# Reading the interface of a minibinder against FliS

The starting design is a 71-residue minibinder with four helices, modelled against the flagellar secretion chaperone FliS.

Target sequence: MRGSLQAYKKVSVDSQLSAASPHKIVQMLMAGAIERLIQGKAAMQQGNIPVKGERLGKALDIIISLRSCLSMEDGGDIAKNLDQLYDFMVNQITQANHKNDPQMLDDVIEIIREIKSAWDQIPPEYHNLTAAEVGI

Starting design: MREDLEELVELMTNGDPKVVIKIGGPPDLAEKIKKLLEGDDDDEGASEKEKKILKILEELLEEEFEEEEEQ

Predicted structure:
């Protein structure tokens, strides 16, 4: 049964990812980063160093990945502002982890929650645009 | 920094949604992820970036699955 459970999980995960819109993928990344920051903050406050490091490291990976997806050549002020905010968040997470300072993580969580809130407001008719439709 | 965040949120909310999508989450990312799930050849354009993002997404969804079982 354990092999069957793992096969079932992979089929479910692959199905969800195959159905995911470009917009949904970014939503999942942002939600994942927020959750990991919250978990890392909690671990930091509990003195649980291994869990803190693991959670904050995963959050960094997600934010760096979001930053790598930005279209800087075509993006104007939106891309520049996003890039600067992601850079700030990476630096703040790194410093919060080094200083063991949970309040610096609150600042990061606030920023990405606001970015995600704006991303969530994009109307559904734009969620599944193809690269050709947006001019890529 | 708060001023930069407020400006960004206004630009994203009041801007052209096609432009916001293009900048923040390009549609070819979803297409490349779907190709990776099908086991397609990396020569078709999947980079290390898309592979890393796929691994992150798989981990996120697997953790959701396991958390539901523990409730």
């Amino acid at each position: 049964m354990r092999g069957s459970l793992q096969a079932y999980k992979k089929v479910s995960v692959d199905s969800q990812l195959s159905a995911a819109s470009p917009h949904k993928i970014v939503q999942m990344l942002m939600a994942g980063a927020i959750e990991r920051l919250i978990q890392g903050k909690a671990a930091m406050q509990q003195g649980n160093i291994p869990v803190k490091g693991e959670r904050l490291g995963k959050a960094l990976d997600i934010i760096i990945s979001l930053r790598s997806c930005l279209s800087m050549e075509d993006g104007g002020d939106i891309a520049k502002n996003l890039d600067q905010l992601y850079d700030f968040m990476v630096n703040q997470i790194t410093q919060a982890n080094h200083k063991n300072d949970p309040q610096m993580l609150d600042d990061v969580i606030e920023i990405i929650r606001e970015i995600k809130s704006a991303w969530d407001q994009i109307p559904p008719e734009y969620h599944n645009l193809t690269a050709a439709e947006v001019g890529i | 920094m708060r001023e930069d965040l407020e400006e960004l949120v206004e630009l994203m909310t009041n801007g052209d949604p096609k432009v916001v999508i293009k900048i923040g989450g390009p549609p070819d990312l979803a297409e490349k992820i779907k190709k990776l799930l099908e086991g397609d050849d990396d020569d078709e354009g999947a980079s290390e970036k898309e592979k890393k993002i796929l691994k992150i997404l798989e981990e996120l969804l697997e953790e959701e699955f396991e958390e539901e079982e523990e409730q």

Helix 1 lies along target I78, L82, L85 and I115, while helix 2 covers target W119, I122 and Y126. Helix 3 passes target L17 and P22, and helix 4 combines hydrophobic contacts around target M28 with salt bridges to the target's charged side chains.

All structures and binding outcomes here are computed, with nothing measured at the bench. Each step is compared with the parent, meaning the best design so far, and mutated positions always belong to the binder.

## The hydrophobic face and its rim

Step 1. If L to I at position 8 and E to K at position 69 are introduced, the predicted verdict for binding is no change. I8 keeps the leucine's contacts with target I78, N81, L82 and L85 but no longer reaches I115. K69 settles against target L5, which the glutamate only grazes. The hydrophobic patch seems to tolerate a differently branched side chain of the same size. The starting design remains the parent.

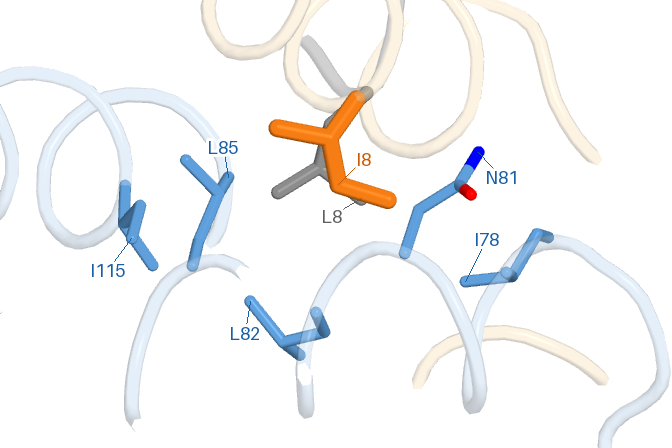
L to I at position 8 near target I78, L82, L85 and I115, with the old side chain gray, the new one orange and target residues blue. In every panel, a dashed line is a polar contact in that particular model; the discussion ignores those that don't recur across predictions.

Step 2. The expected outcome of P to Y at position 17, I to T at position 23 and K to F at position 52 is no real change in binding. Y17 adds target I122 to its contacts with P123 and Y126, while F52 stays beside target D61 without the lysine's salt bridge. T23 preserves the hydrogen bond to target S71, which joins the two backbones and needs no particular side chain. None is kept.

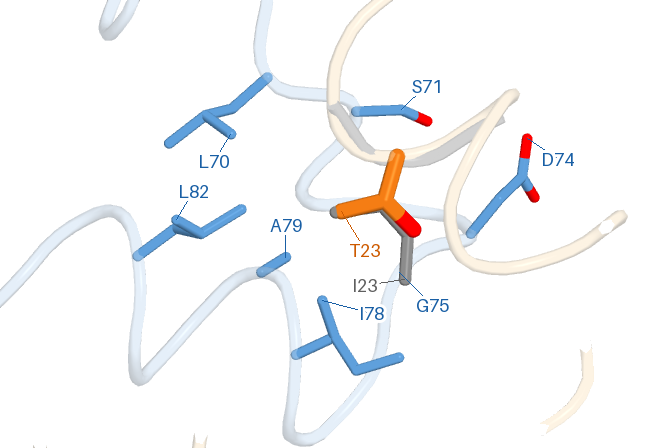
I to T at position 23, with target S71, G75, I78 and A79.

Step 3. With E to L at position 7 and K to N at position 22 in place, the binder is predicted to match the parent. L7 removes a negative charge near target D77, but N22 gives up the salt bridge to target D74 and retains only V134 as a partner. The effects may cancel, or both may be small. The parent stays.

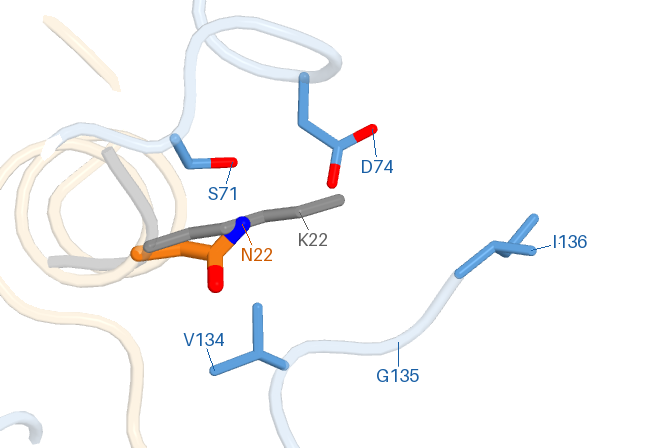
K to N at position 22, with target D74, V134 and I136.

Step 4. If T to K at position 13, K to F at position 52 and I to V at position 53 go in together, the computed verdict is no change. K13 only skims target Q121, and the shorter V53 loosens its contact with target S65. F52 now touches S65 as well as D61. Losing the salt bridge to D61 again has no evident cost, suggesting it contributes little. These mutations are dropped.

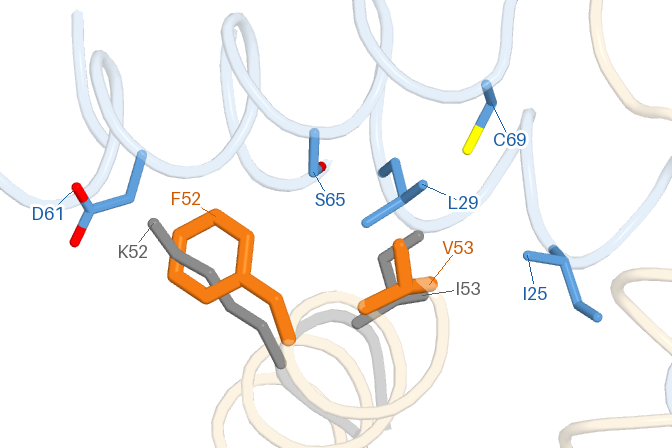
K to F at position 52 and I to V at position 53, with target D61, S65 and C69.

Step 5. The predicted outcome of M to S at position 12 and K to W at position 52 is a loss of binding, so neither is kept. M12 rests on target A118 and W119. Serine hydrogen bonds to the A118 backbone but cannot reach the tryptophan, and binder L8 also loses target N81 and L85. W52 touches target D61 and I64. Poorer hydrophobic packing along helix 1 is a plausible cause, though W52 may contribute.

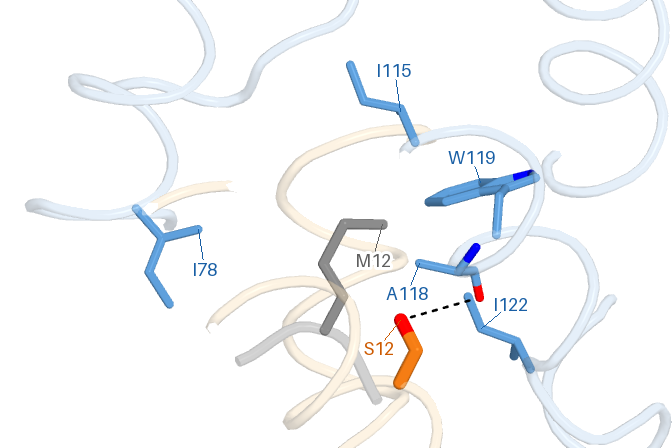
M to S at position 12, with target I115, A118 and W119.

Step 6. With L to A at position 11 and T to E at position 13 in place, the binder is expected to equal the parent. A11 still touches target I78 but leaves D77, and E13 gains a hydrogen bond to target Q121. Such bonds at an exposed edge compete with water, which may be why this one brings no net gain. The parent is unchanged.

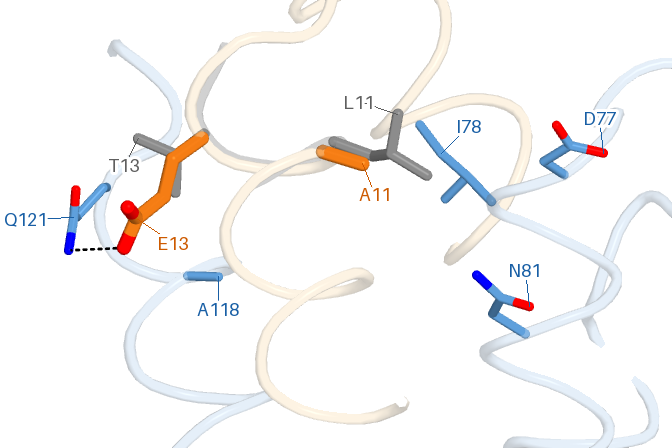
L to A at position 11 and T to E at position 13, with target D77, I78 and Q121.

Step 7. If L to A at position 11 is paired with I to V at position 53, the modelled verdict is no change. A11 again retains target I78, while V53 only brushes target I25, L29, S65 and C69. Both sites apparently have some bulk to spare. The pair is not adopted.

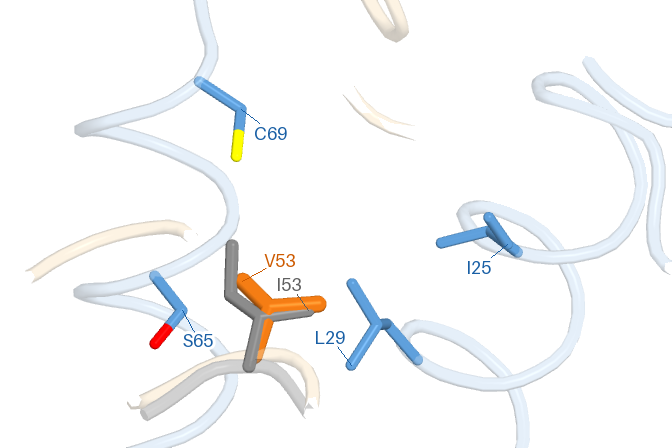
I to V at position 53, with target I25, L29, S65 and C69.

Step 8. The computed outcome of E to S at position 7 and A to S at position 30 is no real change in binding. S30 sits against target P22 as alanine does. S7 removes the like-charge pairing with target D77, this time with the binder's K22 left in place, so that repulsion is probably mild. Neither is carried forward.

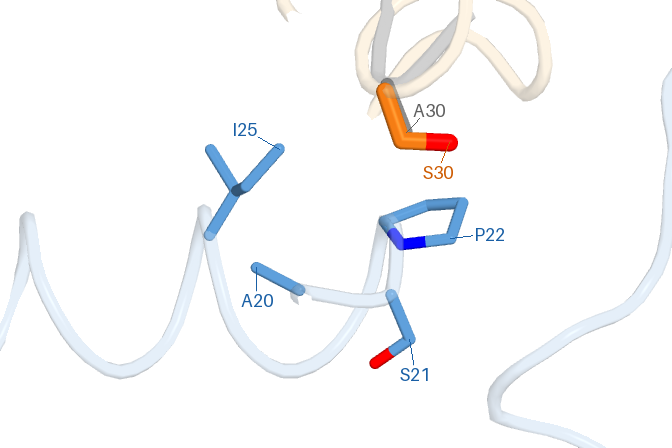
A to S at position 30, with target S21, P22 and I25.

Step 9. With K to L at position 18 and E to Q at position 62 in place, predicted binding is level with the parent's. L18 contacts target Y126 and L129 just as lysine does, presumably because either supplies a hydrocarbon surface. Q62 stays peripheral, and the salt bridge to target K9 passes from binder E66 to binder E69. The parent stands.

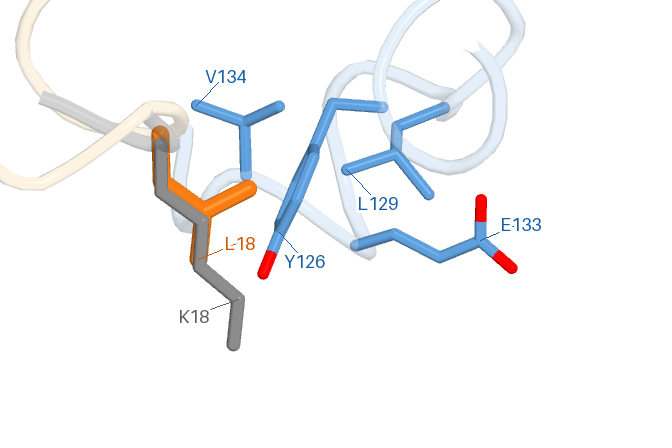
K to L at position 18, with target Y126 and L129.

Step 10. If T to S at position 13 and L to M at position 57 are introduced, the expected verdict is no change. S13 loses an already faint contact. M57 keeps target L17 and M28 and trades L29 for I25, so a flexible hydrophobic side chain seems an even swap here. Both are set aside.

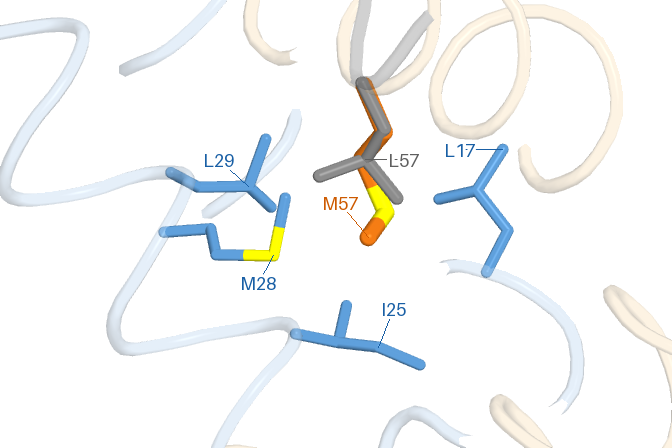
L to M at position 57, with target L17, I25, M28 and L29.

## Helix 1 beside target L85

Step 11. The predicted outcome of D to P at position 4 and E to T at position 69 is a gain in binding. D4 hardly engages the target, whereas P4 lies against target Q84 and L85. Binder M1 also picks up Q84, and binder L5 picks up L85. Proline suits a helix's first turn and offers a nonpolar ring, which may seat this end better. T69 has no lasting contact, but its share cannot be separated out. This design becomes the parent.

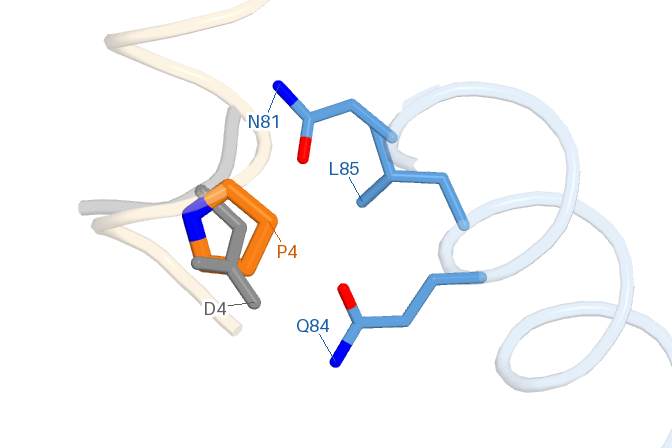
D to P at position 4, with target N81, Q84 and L85.

Step 12. With P to R at position 4 and L to P at position 8 in place, the binder is predicted to underperform the parent. R4 keeps only a glancing contact with target L85, and P8 loses target I78, L82 and I115. Proline this far into a helix also breaks a backbone hydrogen bond. Either mutation could be responsible, and both are discarded.

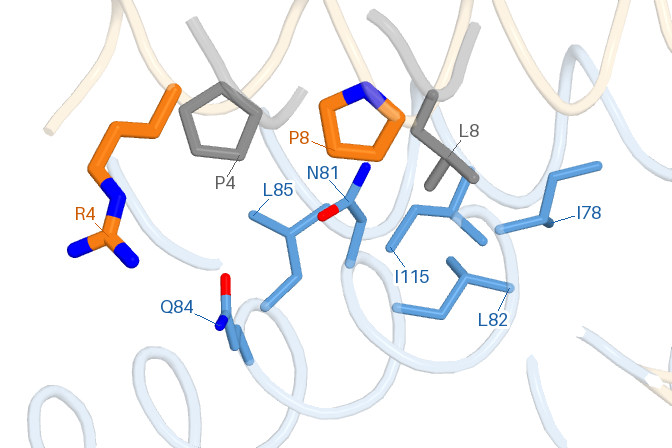
L to P at position 8 and P to R at position 4, with target I78, L82, Q84, L85 and I115.

## Helices 3 and 4 around target L17 and C69

Step 13. If L to V at position 37 and I to V at position 53 are introduced, the computed verdict is improvement. V37 keeps target L17 and adds D14, while V53 eases away from target S65. Binder L29 and K49 gain contact with target C69 as binder P26 loses it, so the smaller side chains may let the helices settle differently. V53 brought no predicted gain earlier, which points toward V37, but the parent and accompanying mutations differed. Both enter the new parent.

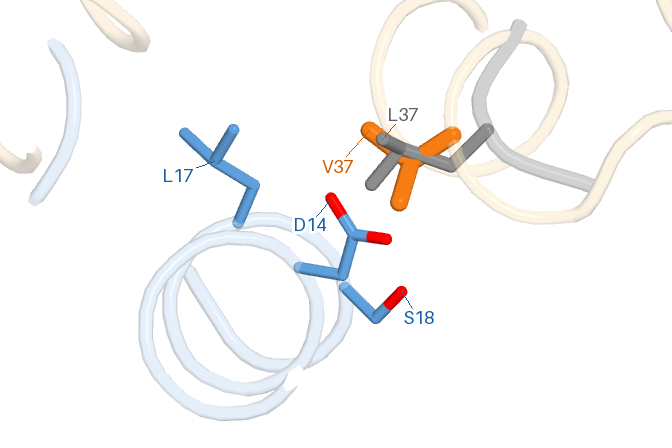
L to V at position 37, with target D14, L17 and S18.

Step 14. The expected outcome of I to V at position 23, L to F at position 29 and L to I at position 61 is a loss of binding. V23 keeps the backbone bond to target S71 and adds G75, F29 stays on target C69, and I61 retains target V13, Q16, L17 and M28. Binder K49 loses C69 and binder F65 loses target S12, but the contacts offer no clear explanation. The parent is retained.

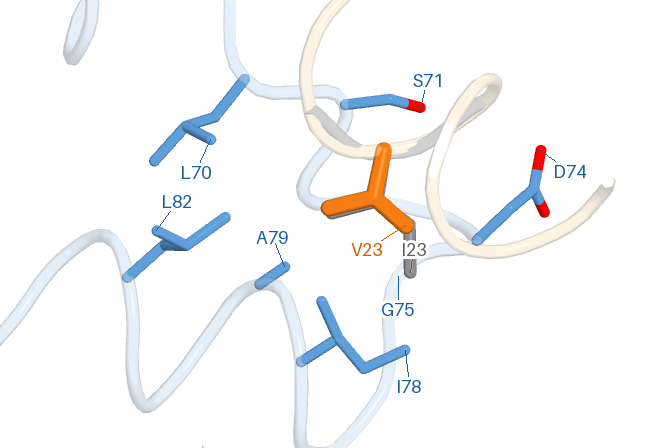
I to V at position 23, with target S71, G75, I78 and A79.

## The surfaces around target L82, W119 and L17

Step 15. With L to F at position 8, P to G at position 26 and E to R at position 66 in place, the binder is predicted to fall behind the parent. F8 keeps leucine's hydrophobic partners, but binder P4 loses target L85 and binder V20 loses target W119. Glycine probably loosens the loop, and R66 forfeits the salt bridge to target K9. Any of these could matter, and no mutation is kept.

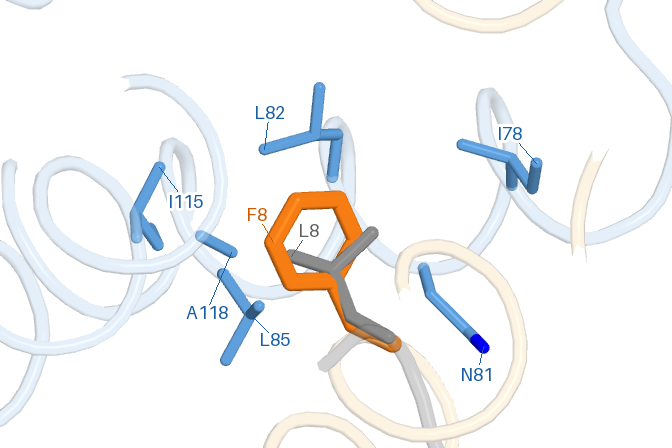
L to F at position 8, with target I78, L82, L85 and I115.

Step 16. If M to F at position 12 and E to L at position 58 are introduced, the modelled verdict is impairment. F12 still contacts target A118 and W119, while L58 removes a like charge near target D14 and touches L17. The contacts do not account for the loss. Since serine also accompanied a predicted decline, position 12 may need methionine's length and flexibility, though neither replacement is tested alone. The parent holds.

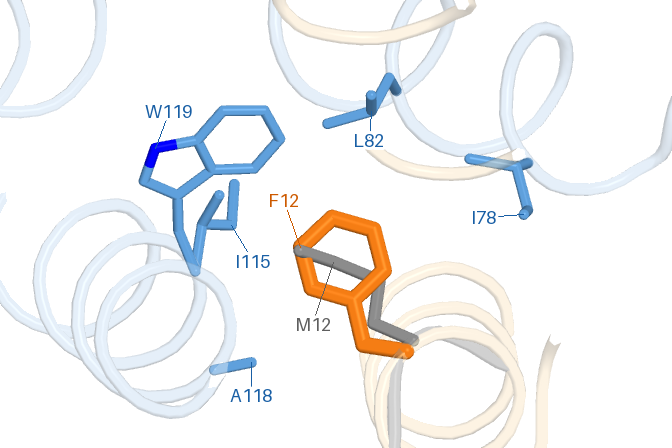
M to F at position 12, with target I115, A118 and W119.

Step 17. The computed outcome of G to M at position 24, G to A at position 25 and E to N at position 38 is a gain in binding. The glycines only skirt the target, whereas M24 reaches target I78, L82 and W119, and A25 fits against target P22, V26 and W119. N38 turns a faint contact with target S18 into a hydrogen bond. Filling empty hydrophobic space is an appealing explanation, although the credit belongs to the set. All three pass into the new parent.

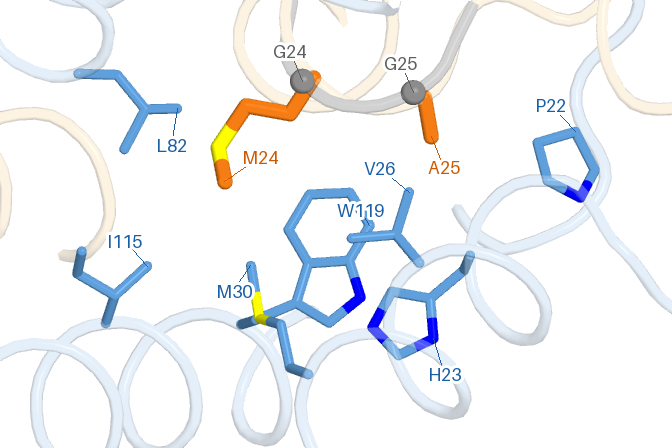
G to M at position 24 and G to A at position 25, with target P22, V26, L82 and W119.

Step 18. With P to Y at position 17, V to F at position 19 and L to I at position 61 in place, the binder is expected to underperform the parent. Y17 adds target I122 and P123, F19 presses on target G75 and I78, and I61 keeps leucine's partners. As in step 14, binder F65 loses target S12. Isoleucine's branch near the backbone may disturb helix 4, but it is never tested alone. The parent stays.

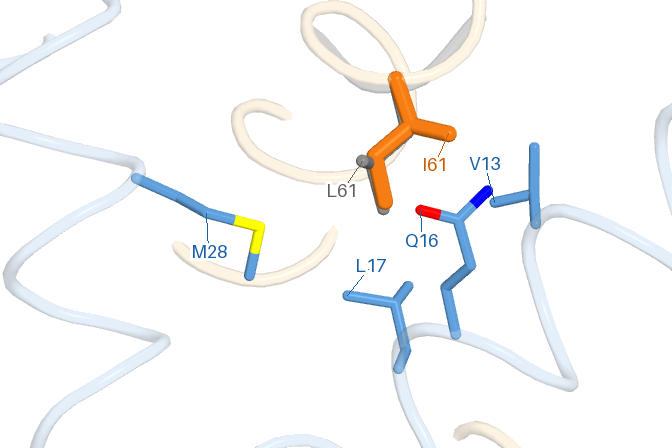
L to I at position 61, with target V13, Q16, L17 and M28.

## What the FliS surface asks of a binder

The best design comes from step 17 and carries P4, M24, A25, V37, N38, V53 and T69. Its interface is modelled with confidence, and its predicted binding is far better than the starting design's.

Final design: MREPLEELVELMTNGDPKVVIKIMAPPDLAEKIKKLVNGDDDDEGASEKEKKVLKILEELLEEEFEEETEQ

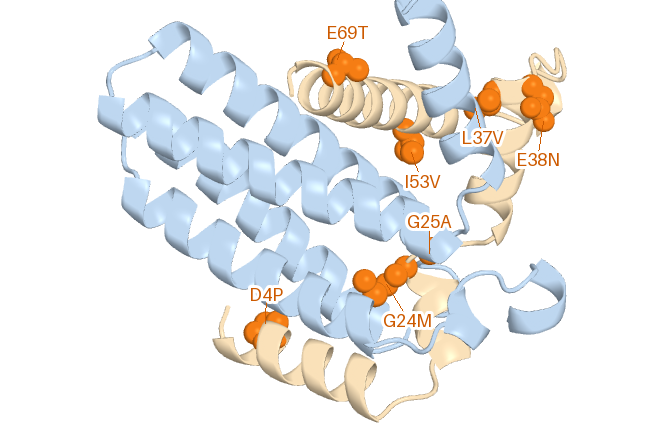
The final complex, with the target pale blue, the binder pale orange and side chains that differ from the start as orange spheres.

The predictions favor close hydrophobic coverage of target I78, L82, L85, I115 and W119. The binder supplies this through aliphatic L5 and L8, flexible M12 and M24, V20 and I21, and a small A25, with P4 at the start of helix 1. Around target L17 and M28, the favored arrangement is a compact V37, a leucine or methionine at binder position 57 and a leucine at 61.

The preferred model also keeps the backbone bond from binder position 23 to target S71, a hydrogen bond from binder N38 to target S18, and acidic helix 4 residues facing target K9, R36, R55 and K58. Binder positions 7, 11, 13, 18 and 52 look more permissive.

Because the mutations come in groups, the warnings are tentative. The predictions argue against proline or phenylalanine at binder position 8, serine or phenylalanine at 12, and isoleucine at 61. They favor filling gaps over hydrophobic target surface, but give little support to enlarging side chains that already fit.